Fitting an antibody to an NTP pyrophosphohydrolase

The surface this antibody covered, on an NTP pyrophosphohydrolase from Actinomycetaceae, was a patchwork of proline-rich loops, short stretches of helix and neighbouring strands. Greasy side chains lay among acidic ones, with an arginine toward one side. All structures and changes in binding described here were computed, and none was measured.

The target sequence: MTVEIRVTHEDNSYEQYAVAREPVADPEAWTTVSWDNGGAEPFTIQVHPEEVFTGEQAVPVFRAYIEDGTLPPADLLRRLDI

The starting antibody Fv: VH: DVQLQESGPGLVKPSQSLSLTCSVTGYSIDSFDTWNWIRQFPGNKLEWMGYISSSGNTYYNPSLKNRVSITRDTSKNQFFLKLNSVTAEDTARYYCTRLGLTDTYWGQGTLVTVSA VL: DIVMTQSQKFMSTSVGDRVSITCKASQNVGYNVAWYQQKPGQSPKLLIYSASNRATGVPDRFTGSGSGTDFTLTINNMKSEDLADYFCQQSFSLPYTFGAGTKLELK

The two are predicted to dock like this:
């Protein structure tokens, strides 16, 4: 799975970020993550290997946000162009 | 409120090791985060030395050529810097930091002088 | 290593002026640039994250712009409390690196 966060500002503008578990070692290295939604073709995205989580690995990210109100450190975030 | 505080000897002799402690209050170092050491030389140049993640993985600046290690003690909510084989060029103010996306926390910094 | 170049080490300014501080990365860093303010005897404070977003509590006279390799911090309506050192920092790839800083001083 992948983890994304959205930061929304008062003027309704926003940024969206992919979360990494670890610092990206090679910015040129990409892997494909896909989901089967029952259609003819699965949905796919390109992420860095460090941006792929197990469910157990994702728990600390959500706990920090829910319990402490904290966002991930800047060096584990990649701003998405959307 | 989150606070970071550096402690350790302010004077170290050449060829010895520099050892510093960062004590964190108001926030758990087990939280999903990275815990950094950054130093500032005379003349204000800043150098990222490395960090330890909440999972215990370490990442170091290659410029330090294996002289650096960063460790933690989660039961004390502390993380540590060790820099081996110091020279006068390692004289700097040493900061421990949490570099969050929208908020950052820096300690006050501790001056370490390397002198015979 | 990614080199962050702040070509102006010093900038002379006056209260009320518009000041622009530049930072150039040696390769594409996307939006992964922060700006810090450091006053004498203090730790650096975050002003701008993700190239263009103000950190909590930062006055709206501070604006950041740019992406890729060219970044600018602009101070509109310069105030005396804005006299400080300013650093850019990339967090795109390890090791994370800082510009050498730009010191604002009065004319």
């Amino acid at each position: 799975m992948t983890v994304e966060i959205r930061v929304t500002h008062e003027d309704n503008s926003y940024e969206q970020y992919a979360v990494a578990r670890e610092p990206v070692a090679d910015p040129e290295a990409w892997t494909t993550v896909s989901w089967d939604n029952g259609g003819a073709e699965p949905f796919t995205i390109q992420v860095h290997p460090e941006e792929v989580f197990t469910g157990e690995q994702a728990v600390p990210v959500f706990r920090a946000y829910i319990e402490d109100g904290t966002l991930p450190p800047a060096d584990l975030l990649r701003r998405l162009d959307i | 409120d989150v606070q970071l505080q550096e402690s350790g000897p302010g004077l170290v002799k050449p060829s010895q090791s520099l050892s510093l402690t960062c004590s964190v209050t108001g926030y758990s170092i087990d939280s999903f985060d990275t815990w950094n050491w950054i130093r500032q030389f005379p003349g204000n140049k800043l150098e990222w030395m490395g960090y330890i993640s909440s999972s215990g993985n370490t990442y170091y600046n290659p410029s330090l050529k294996n002289r650096v290690s960063i460790t933690r003690d989660t039961s004390k909510n502390q993380f540590f810097l060790k820099l081996n084989s110091v020279t006068a060029e390692d004289t700097a103010r040493y900061y421990c930091t949490r570099l969050g996306l929208t908020d950052t926390y820096w300690g006050q910094g501790t001056l370490v002088t390397v002198s015979a | 290593d990614i080199v962050m170049t702040q070509s102006q080490k010093f900038m002379s300014t006056s209260v009320g002026d518009r000041v622009s501080i530049t930072c150039k990365a040696s390769q594409n860093v996307g939006y992964n640039v922060a700006w810090y303010q450091q006053k004498p005897g203090q730790s650096p404070k975050l002003l701008i994250y993700s190239a263009s977003n103000r950190a909590t509590g930062v006055p709206d006279r501070f604006t950041g712009s740019g992406s890729g390799t060219d970044f600018t911090l602009t101070i509109n309506n310069m105030k005396s409390e804005d006299l400080a050192d300013y650093f850019c920092q990339q967090s795109f790839s390890l090791p994370y690196t800082f510009g050498a800083g730009t010191k604002l001083e009065l004319k």

Binder residues are marked HC for heavy chain or LC for light chain, and unmarked residues belong to the target. Numbering runs sequentially along each chain, without an antibody numbering scheme. Each round made one or more replacements in the incumbent, the best design up to that point, and was judged against it.

Round 1. LC Tyr96Gly made for an essentially unchanged binder in the prediction. The tyrosine, in CDR-L3, had rested against target Asp75, whereas glycine kept no steady contact. Elsewhere, some hydrogen bonds disappeared while HC Leu101 gained contacts with Leu71 and Pro72, which may have offset the loss. The starting design stayed on.

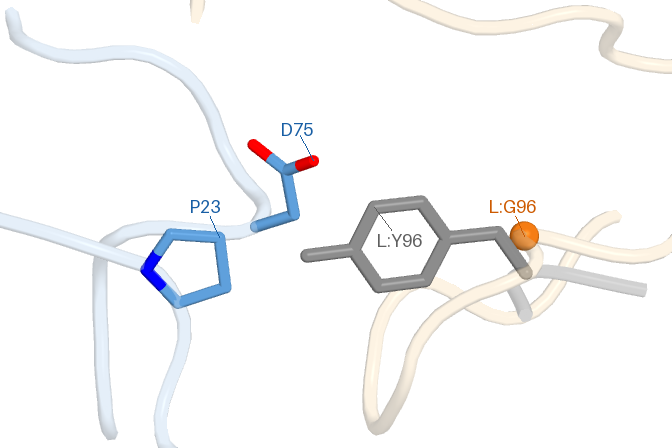
LC Tyr96Gly near Pro23 and Asp75, with the old side chain in gray, the new in orange and target residues in blue. Each close-up shows one of several predicted models, with close polar atoms joined by dashes; only those that persist from model to model count as bonds in the text.

Round 2. With HC Tyr27His, the modelled interaction with the target was largely unaffected. This CDR-H1 tyrosine had both leaned on Thr70 and hydrogen-bonded to it. Histidine kept only the packing, suggesting that the bond contributed little. The replacement was not kept.

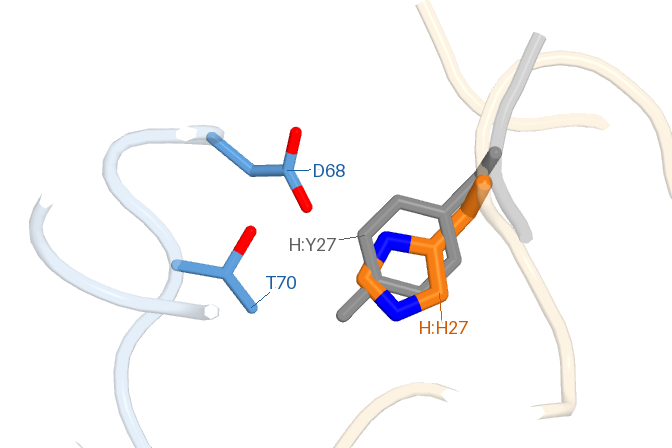
HC Tyr27His beside target Asp68 and Thr70.

Round 3. HC Gly100Asn together with LC Tyr49Leu was predicted to be detrimental to binding. The CDR-H3 glycine had grazed Pro73 and Ala74, and asparagine brushed the longer stretch from Thr70 to Ala74. In the LC framework, leucine traded faint contacts with Val7, His9 and Tyr17 for one with Ala74. Hydrogen bonds from HC Leu99 and LC Asn32 to the target backbone vanished, as did that from HC Ser31 to Asp68. Crowding around Ala74 was a possible cause, but neither replacement could be singled out, and both were dropped.

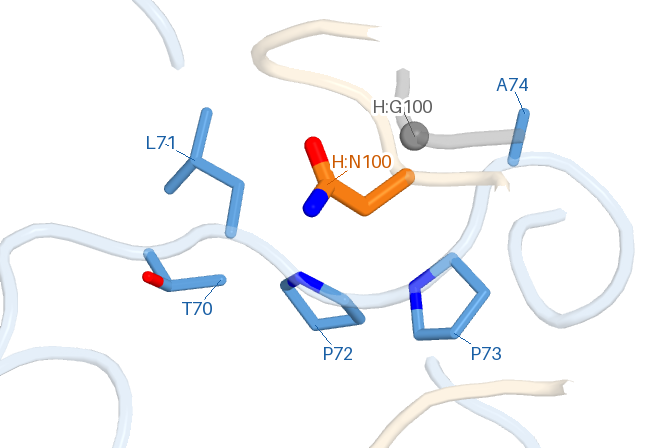
HC Gly100Asn against the target loop from Thr70 to Ala74.

Round 4. The binder bearing HC Tyr27Met was expected to engage the target about as tightly as the incumbent. Methionine gave up the hydrogen bond to Thr70 and hardly reached that residue at all. Like histidine before it, it suggested that little depended on this contact. The tyrosine remained.

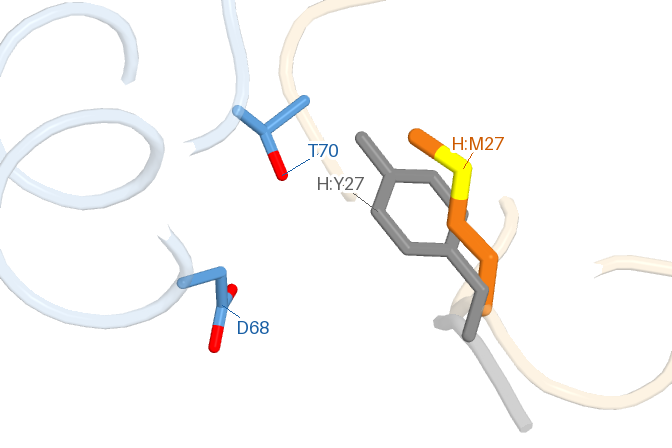
HC Tyr27Met with target Asp68 and Thr70.

Round 5. After LC Asn53Asp, the computed complex was about as stable as before. The CDR-L2 asparagine had hydrogen-bonded to Glu15, and aspartate put a negative charge beside that acid. Like charges normally repel, but the position may have been exposed enough for water to soften the penalty. The incumbent stood.

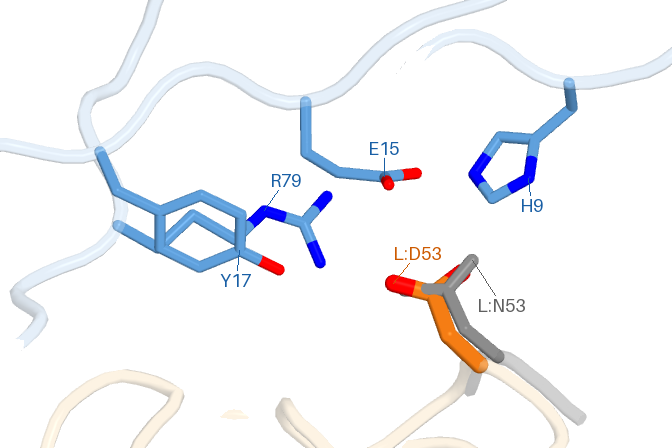
LC Asn53Asp among target His9, Glu15, Tyr17 and Arg79.

Round 6. For LC Ser93Thr, predicted affinity held steady. The CDR-L3 serine had sat against Pro27, while threonine only skimmed Val24, Ala25 and Pro27. Its extra methyl group apparently found nothing useful to fill, and it was not adopted.

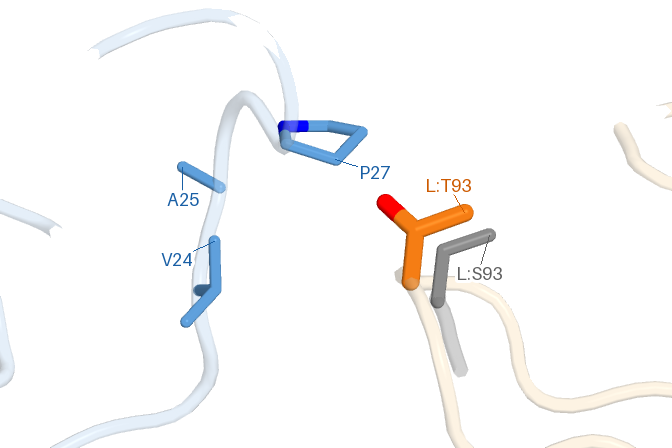
LC Ser93Thr alongside target Val24, Ala25 and Pro27.

Round 7. HC Leu101Lys made for a far worse predicted binder. From CDR-H3, the leucine had nestled among Tyr17, Ala74 and Leu77. The lysine variant could not be placed reliably on the target, so its contacts were unknown. A likely explanation was that this hydrophobic hollow suited a compact, nonpolar side chain and offered nothing to repay burying a charge. Leucine stayed.

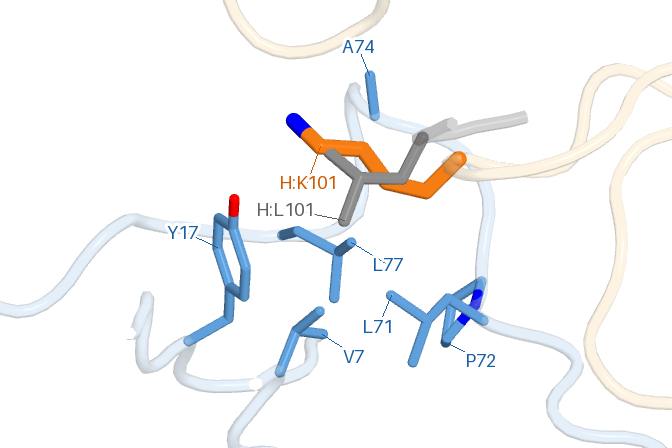
HC Leu101Lys with target Tyr17, Leu71, Ala74 and Leu77.

Round 8. Under HC Thr34Ser plus LC Tyr31Phe, the predicted interaction was essentially unaffected. In CDR-H1, serine lost threonine's hydrogen bond to Asp75 and its packing with Leu76, settling against Pro73 instead. In CDR-L1, phenylalanine lay against Arg79 as tyrosine had, so that contact did not appear to need the hydroxyl. Neither was carried forward.

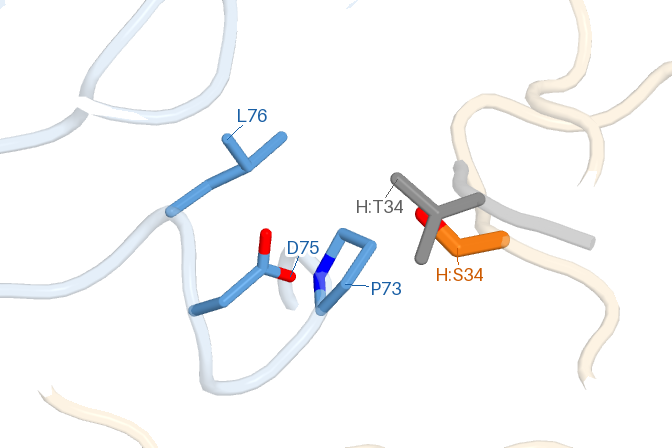
HC Thr34Ser near target Pro73, Asp75 and Leu76.

Round 9. HC Thr34Ser combined with LC Asn53Arg was likely neutral for binding, by the computation. Serine again shifted to Pro73. Arginine replaced the hydrogen bond to Glu15 with a salt bridge, packed against His9 and Glu15, and hydrogen-bonded to His9 and Ser13. Meanwhile LC Ser50 stopped packing on Tyr17. The richer network brought no net gain, perhaps because surface polar groups must shed water to pair up. The incumbent remained.

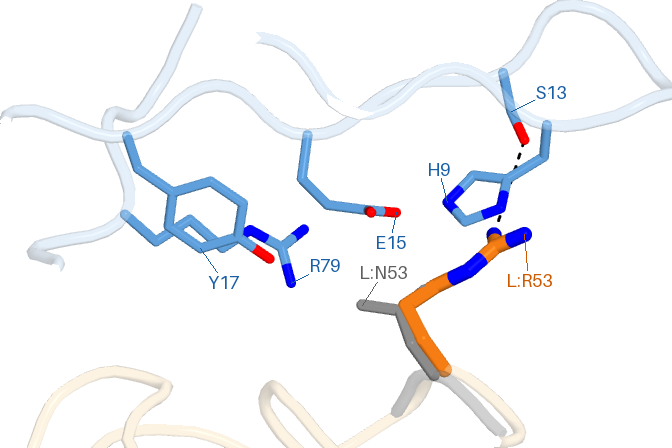
LC Asn53Arg with target His9, Ser13 and Glu15.

Round 10. The binder with HC Phe32Trp was predicted to hold the target less tightly than the incumbent. This CDR-H1 phenylalanine had occupied a largely hydrophobic pocket lined by Val19, Arg21, Pro60, Val61, Pro72, Pro73 and Leu76. No trustworthy binding arrangement emerged for tryptophan. Its larger ring may have fitted the pocket less well, and it was discarded.

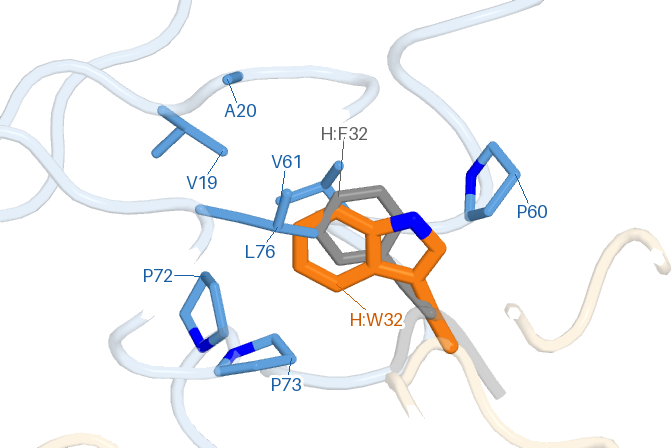
HC Phe32Trp among target Val19, Pro60, Val61, Pro72, Pro73 and Leu76.

Round 11. With HC Leu101Trp and LC Leu94Met, the modelled complex was much less stable. The original leucines had contacted Tyr17, Ala74 and Leu77 on the HC side and Pro23 on the LC side, but the variant's position was too uncertain to assign contacts. Given the lysine result, overfilling the hollow around HC Leu101 seemed plausible, although the methionine could have contributed. Both were set aside.

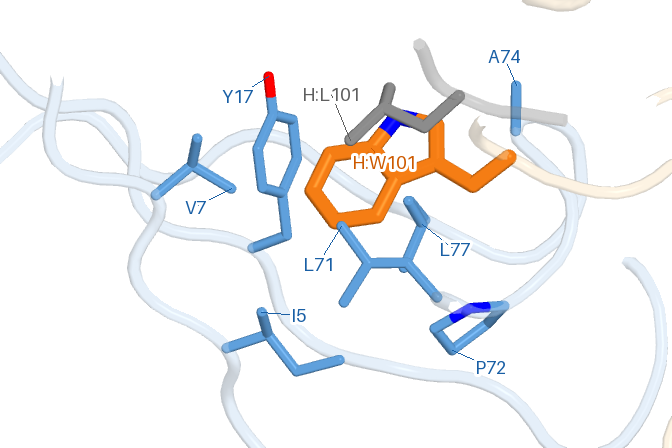
HC Leu101Trp with target Val7, Tyr17, Ala74 and Leu77.

Round 12. For HC Tyr51Trp, computed affinity declined. Both rings at this CDR-H2 position packed against Pro23, so the local contacts did not explain the result. The hydrogen bond from LC Asn32 to the Leu77 backbone disappeared, hinting that the bulkier ring shifted the binder. Tyrosine was retained.

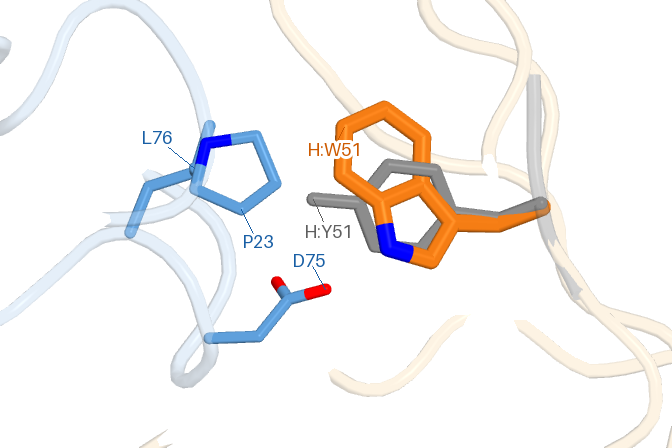
HC Tyr51Trp near target Pro23, Asp75 and Leu76.

Round 13. LC Ser52Asp with LC Tyr96Phe made for a better predicted binder. In CDR-L2, serine had scarcely reached Arg79, whereas aspartate formed a salt bridge with it. Phenylalanine kept tyrosine's packing against Asp75. LC Ser50 added a hydrogen bond to Arg79 and LC Asn32 one to the Ala74 backbone, though HC Thr34 and HC Tyr51 lost some packing. The charge pair was an appealing explanation, but neither replacement was tested alone. Both entered the new incumbent.

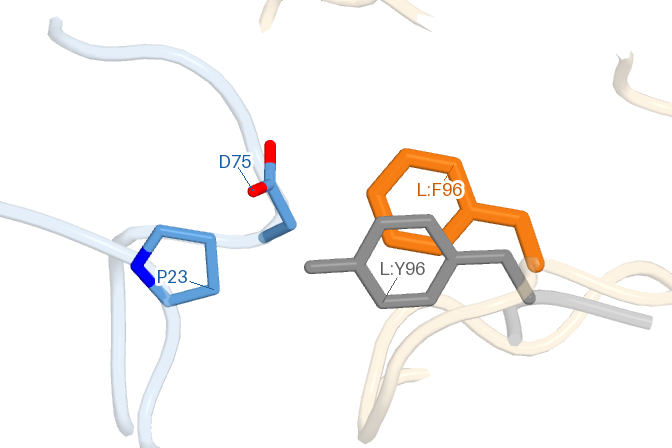
LC Tyr96Phe beside target Pro23 and Asp75.

Round 14. With HC Asp30Ser and LC Asn53Pro, the interaction was predicted to be about the same. Neither residue at HC position 30 made steady contact. LC Asn53, which in this incumbent hydrogen-bonded to His9, gave way to a proline resting on Glu15. LC Tyr49 gained a hydrogen bond to Glu15 as LC Ser50 lost one to Arg79. LC position 53 again looked permissive, and the pair was not kept.

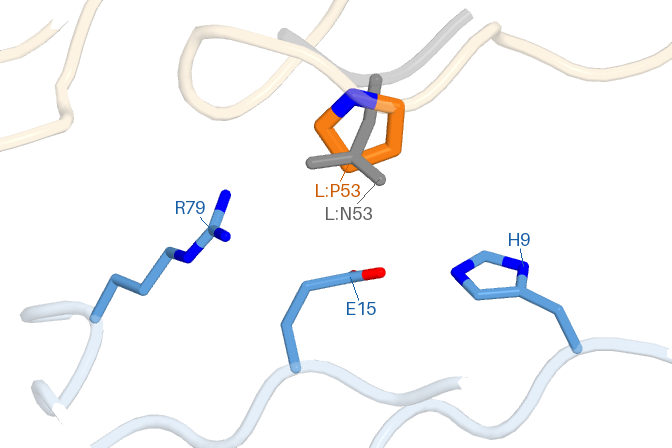
LC Asn53Pro with target His9, Glu15 and Arg79.

Round 15. LC Leu94Phe was expected to be detrimental to binding. The CDR-L3 leucine had packed against Pro23, but the bigger phenylalanine made only glancing contact. The hydrogen bonds gained in round 13, to Ala74 and Arg79, were also lost. Leucine's shape probably seated this loop better, and it stayed.

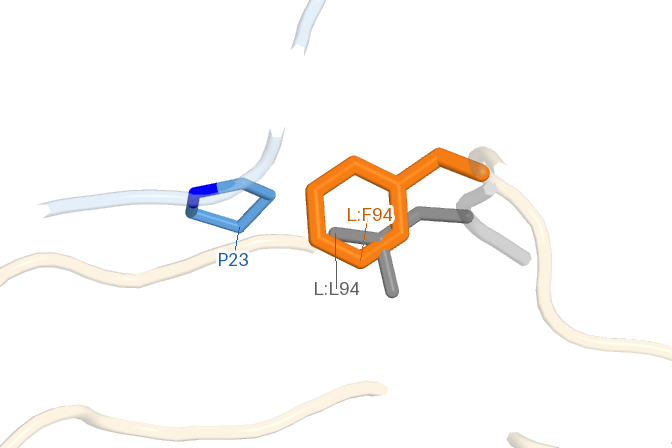
LC Leu94Phe next to target Pro23.

Round 16. The binder bearing HC Phe32Trp, now made in the updated incumbent, again engaged the target less tightly in the prediction. This time tryptophan could be placed, and it touched the same residues as phenylalanine: Pro60, Val61, Pro72, Pro73 and Leu76. Packing was lost elsewhere, between HC Tyr27 and Asp68 and between LC Ser91 and Asp75. The pocket perhaps admitted the larger ring only at its neighbours' expense, and phenylalanine remained.

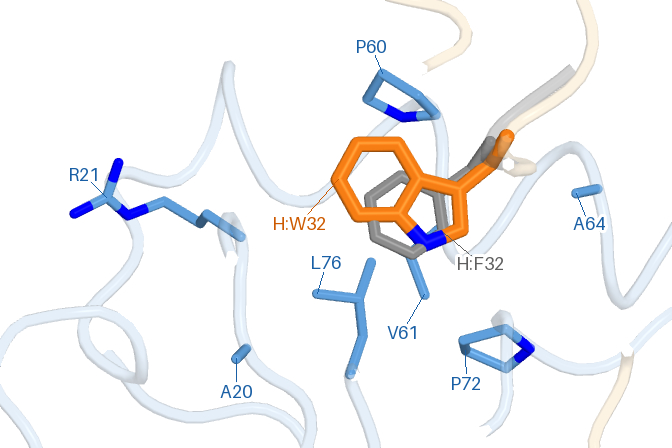
HC Phe32Trp among target Arg21, Pro60, Val61, Pro72 and Leu76.

Round 17. Once the binder acquired HC Tyr27Thr and LC Tyr49Arg, the computed complex was far less stable. Threonine lost tyrosine's contacts with Thr70 and barely reached Asp68. Arginine turned a faint contact with Glu15 into a salt bridge, yet the hydrogen bonds from LC Asn32 to Ala74 and LC Ser50 to Arg79 disappeared. Earlier tolerance at HC position 27 cast suspicion on the arginine, without isolating it. Neither was kept.

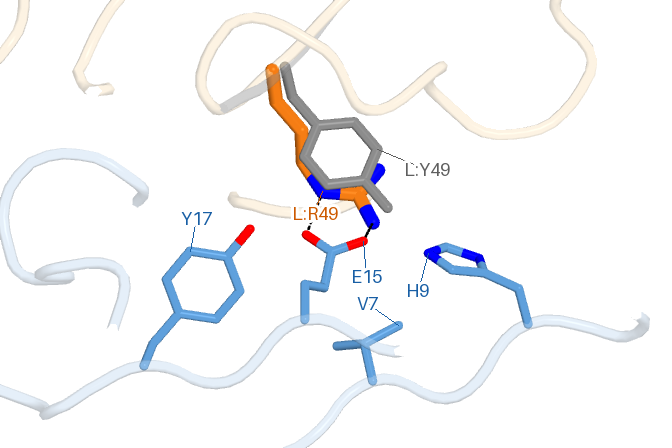
LC Tyr49Arg facing target Val7, His9, Glu15 and Tyr17.

Round 18. For LC Tyr49Phe, predicted affinity improved. Tyrosine had brushed Val7, His9, Glu15 and Tyr17, while phenylalanine only grazed Tyr17. Across the interface, HC Phe32, Asp33 and Thr34 rearranged their packing around Arg21, Pro23 and Pro73, and HC Tyr27 lost its hydrogen bond to Thr70. These contacts gave no clear explanation, though removing a poorly paired hydroxyl while keeping the ring may have helped. This design became the incumbent.

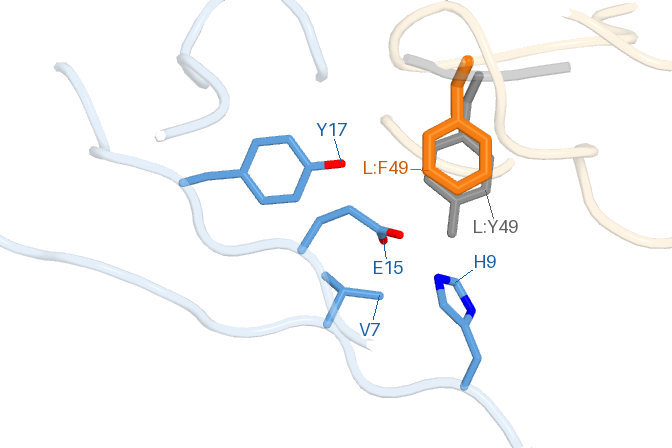
LC Tyr49Phe near target Val7, His9, Glu15 and Tyr17.

The best design overall carried LC Tyr49Phe, LC Ser52Asp and LC Tyr96Phe, with the heavy chain unchanged. It was predicted to bind far better than the starting antibody, although its modelled interface was only moderately certain.

The final sequence: VH: DVQLQESGPGLVKPSQSLSLTCSVTGYSIDSFDTWNWIRQFPGNKLEWMGYISSSGNTYYNPSLKNRVSITRDTSKNQFFLKLNSVTAEDTARYYCTRLGLTDTYWGQGTLVTVSA VL: DIVMTQSQKFMSTSVGDRVSITCKASQNVGYNVAWYQQKPGQSPKLLIFSADNRATGVPDRFTGSGSGTDFTLTINNMKSEDLADYFCQQSFSLPFTFGAGTKLELK

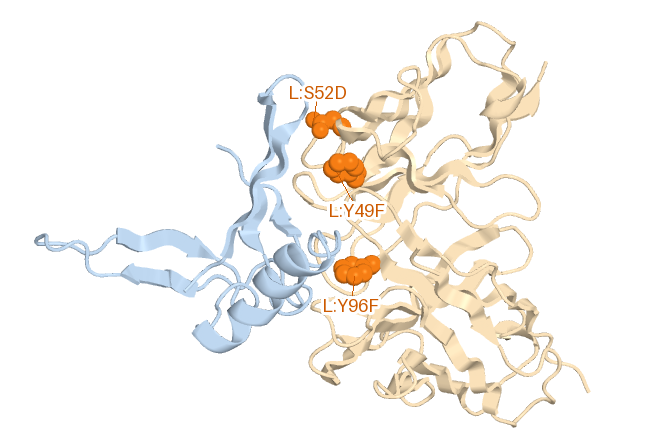
The whole final complex, with the target in pale blue, the binder in pale orange and side chains that differ from the start as orange spheres.

For this target, the predictions favoured well-fitted hydrophobic anchors: phenylalanine at HC 32 in the pocket formed by Pro60, Val61, Pro72 and Leu76, and leucine at HC 101 among Tyr17, Ala74 and Leu77. Leucine at LC 94 and tyrosine at HC 51 suited Pro23. Around these, the best design hydrogen-bonded to the target backbone through HC Leu99 and LC Asn32, and to Tyr17 through LC Ser50. The predictions also favoured phenylalanine at LC 49 and, as a pair, aspartate at LC 52 facing Arg79 with phenylalanine at LC 96 against Asp75.

They disfavoured a charge at HC 101 and larger rings at HC 32, HC 51 and LC 94. Tryptophan at HC 101, asparagine at HC 100 and leucine or arginine at LC 49 also warranted caution, though each was tried only with another replacement. HC 27 and LC 53 accepted varied side chains with little predicted change, and neither design with a salt bridge to Glu15 came out ahead.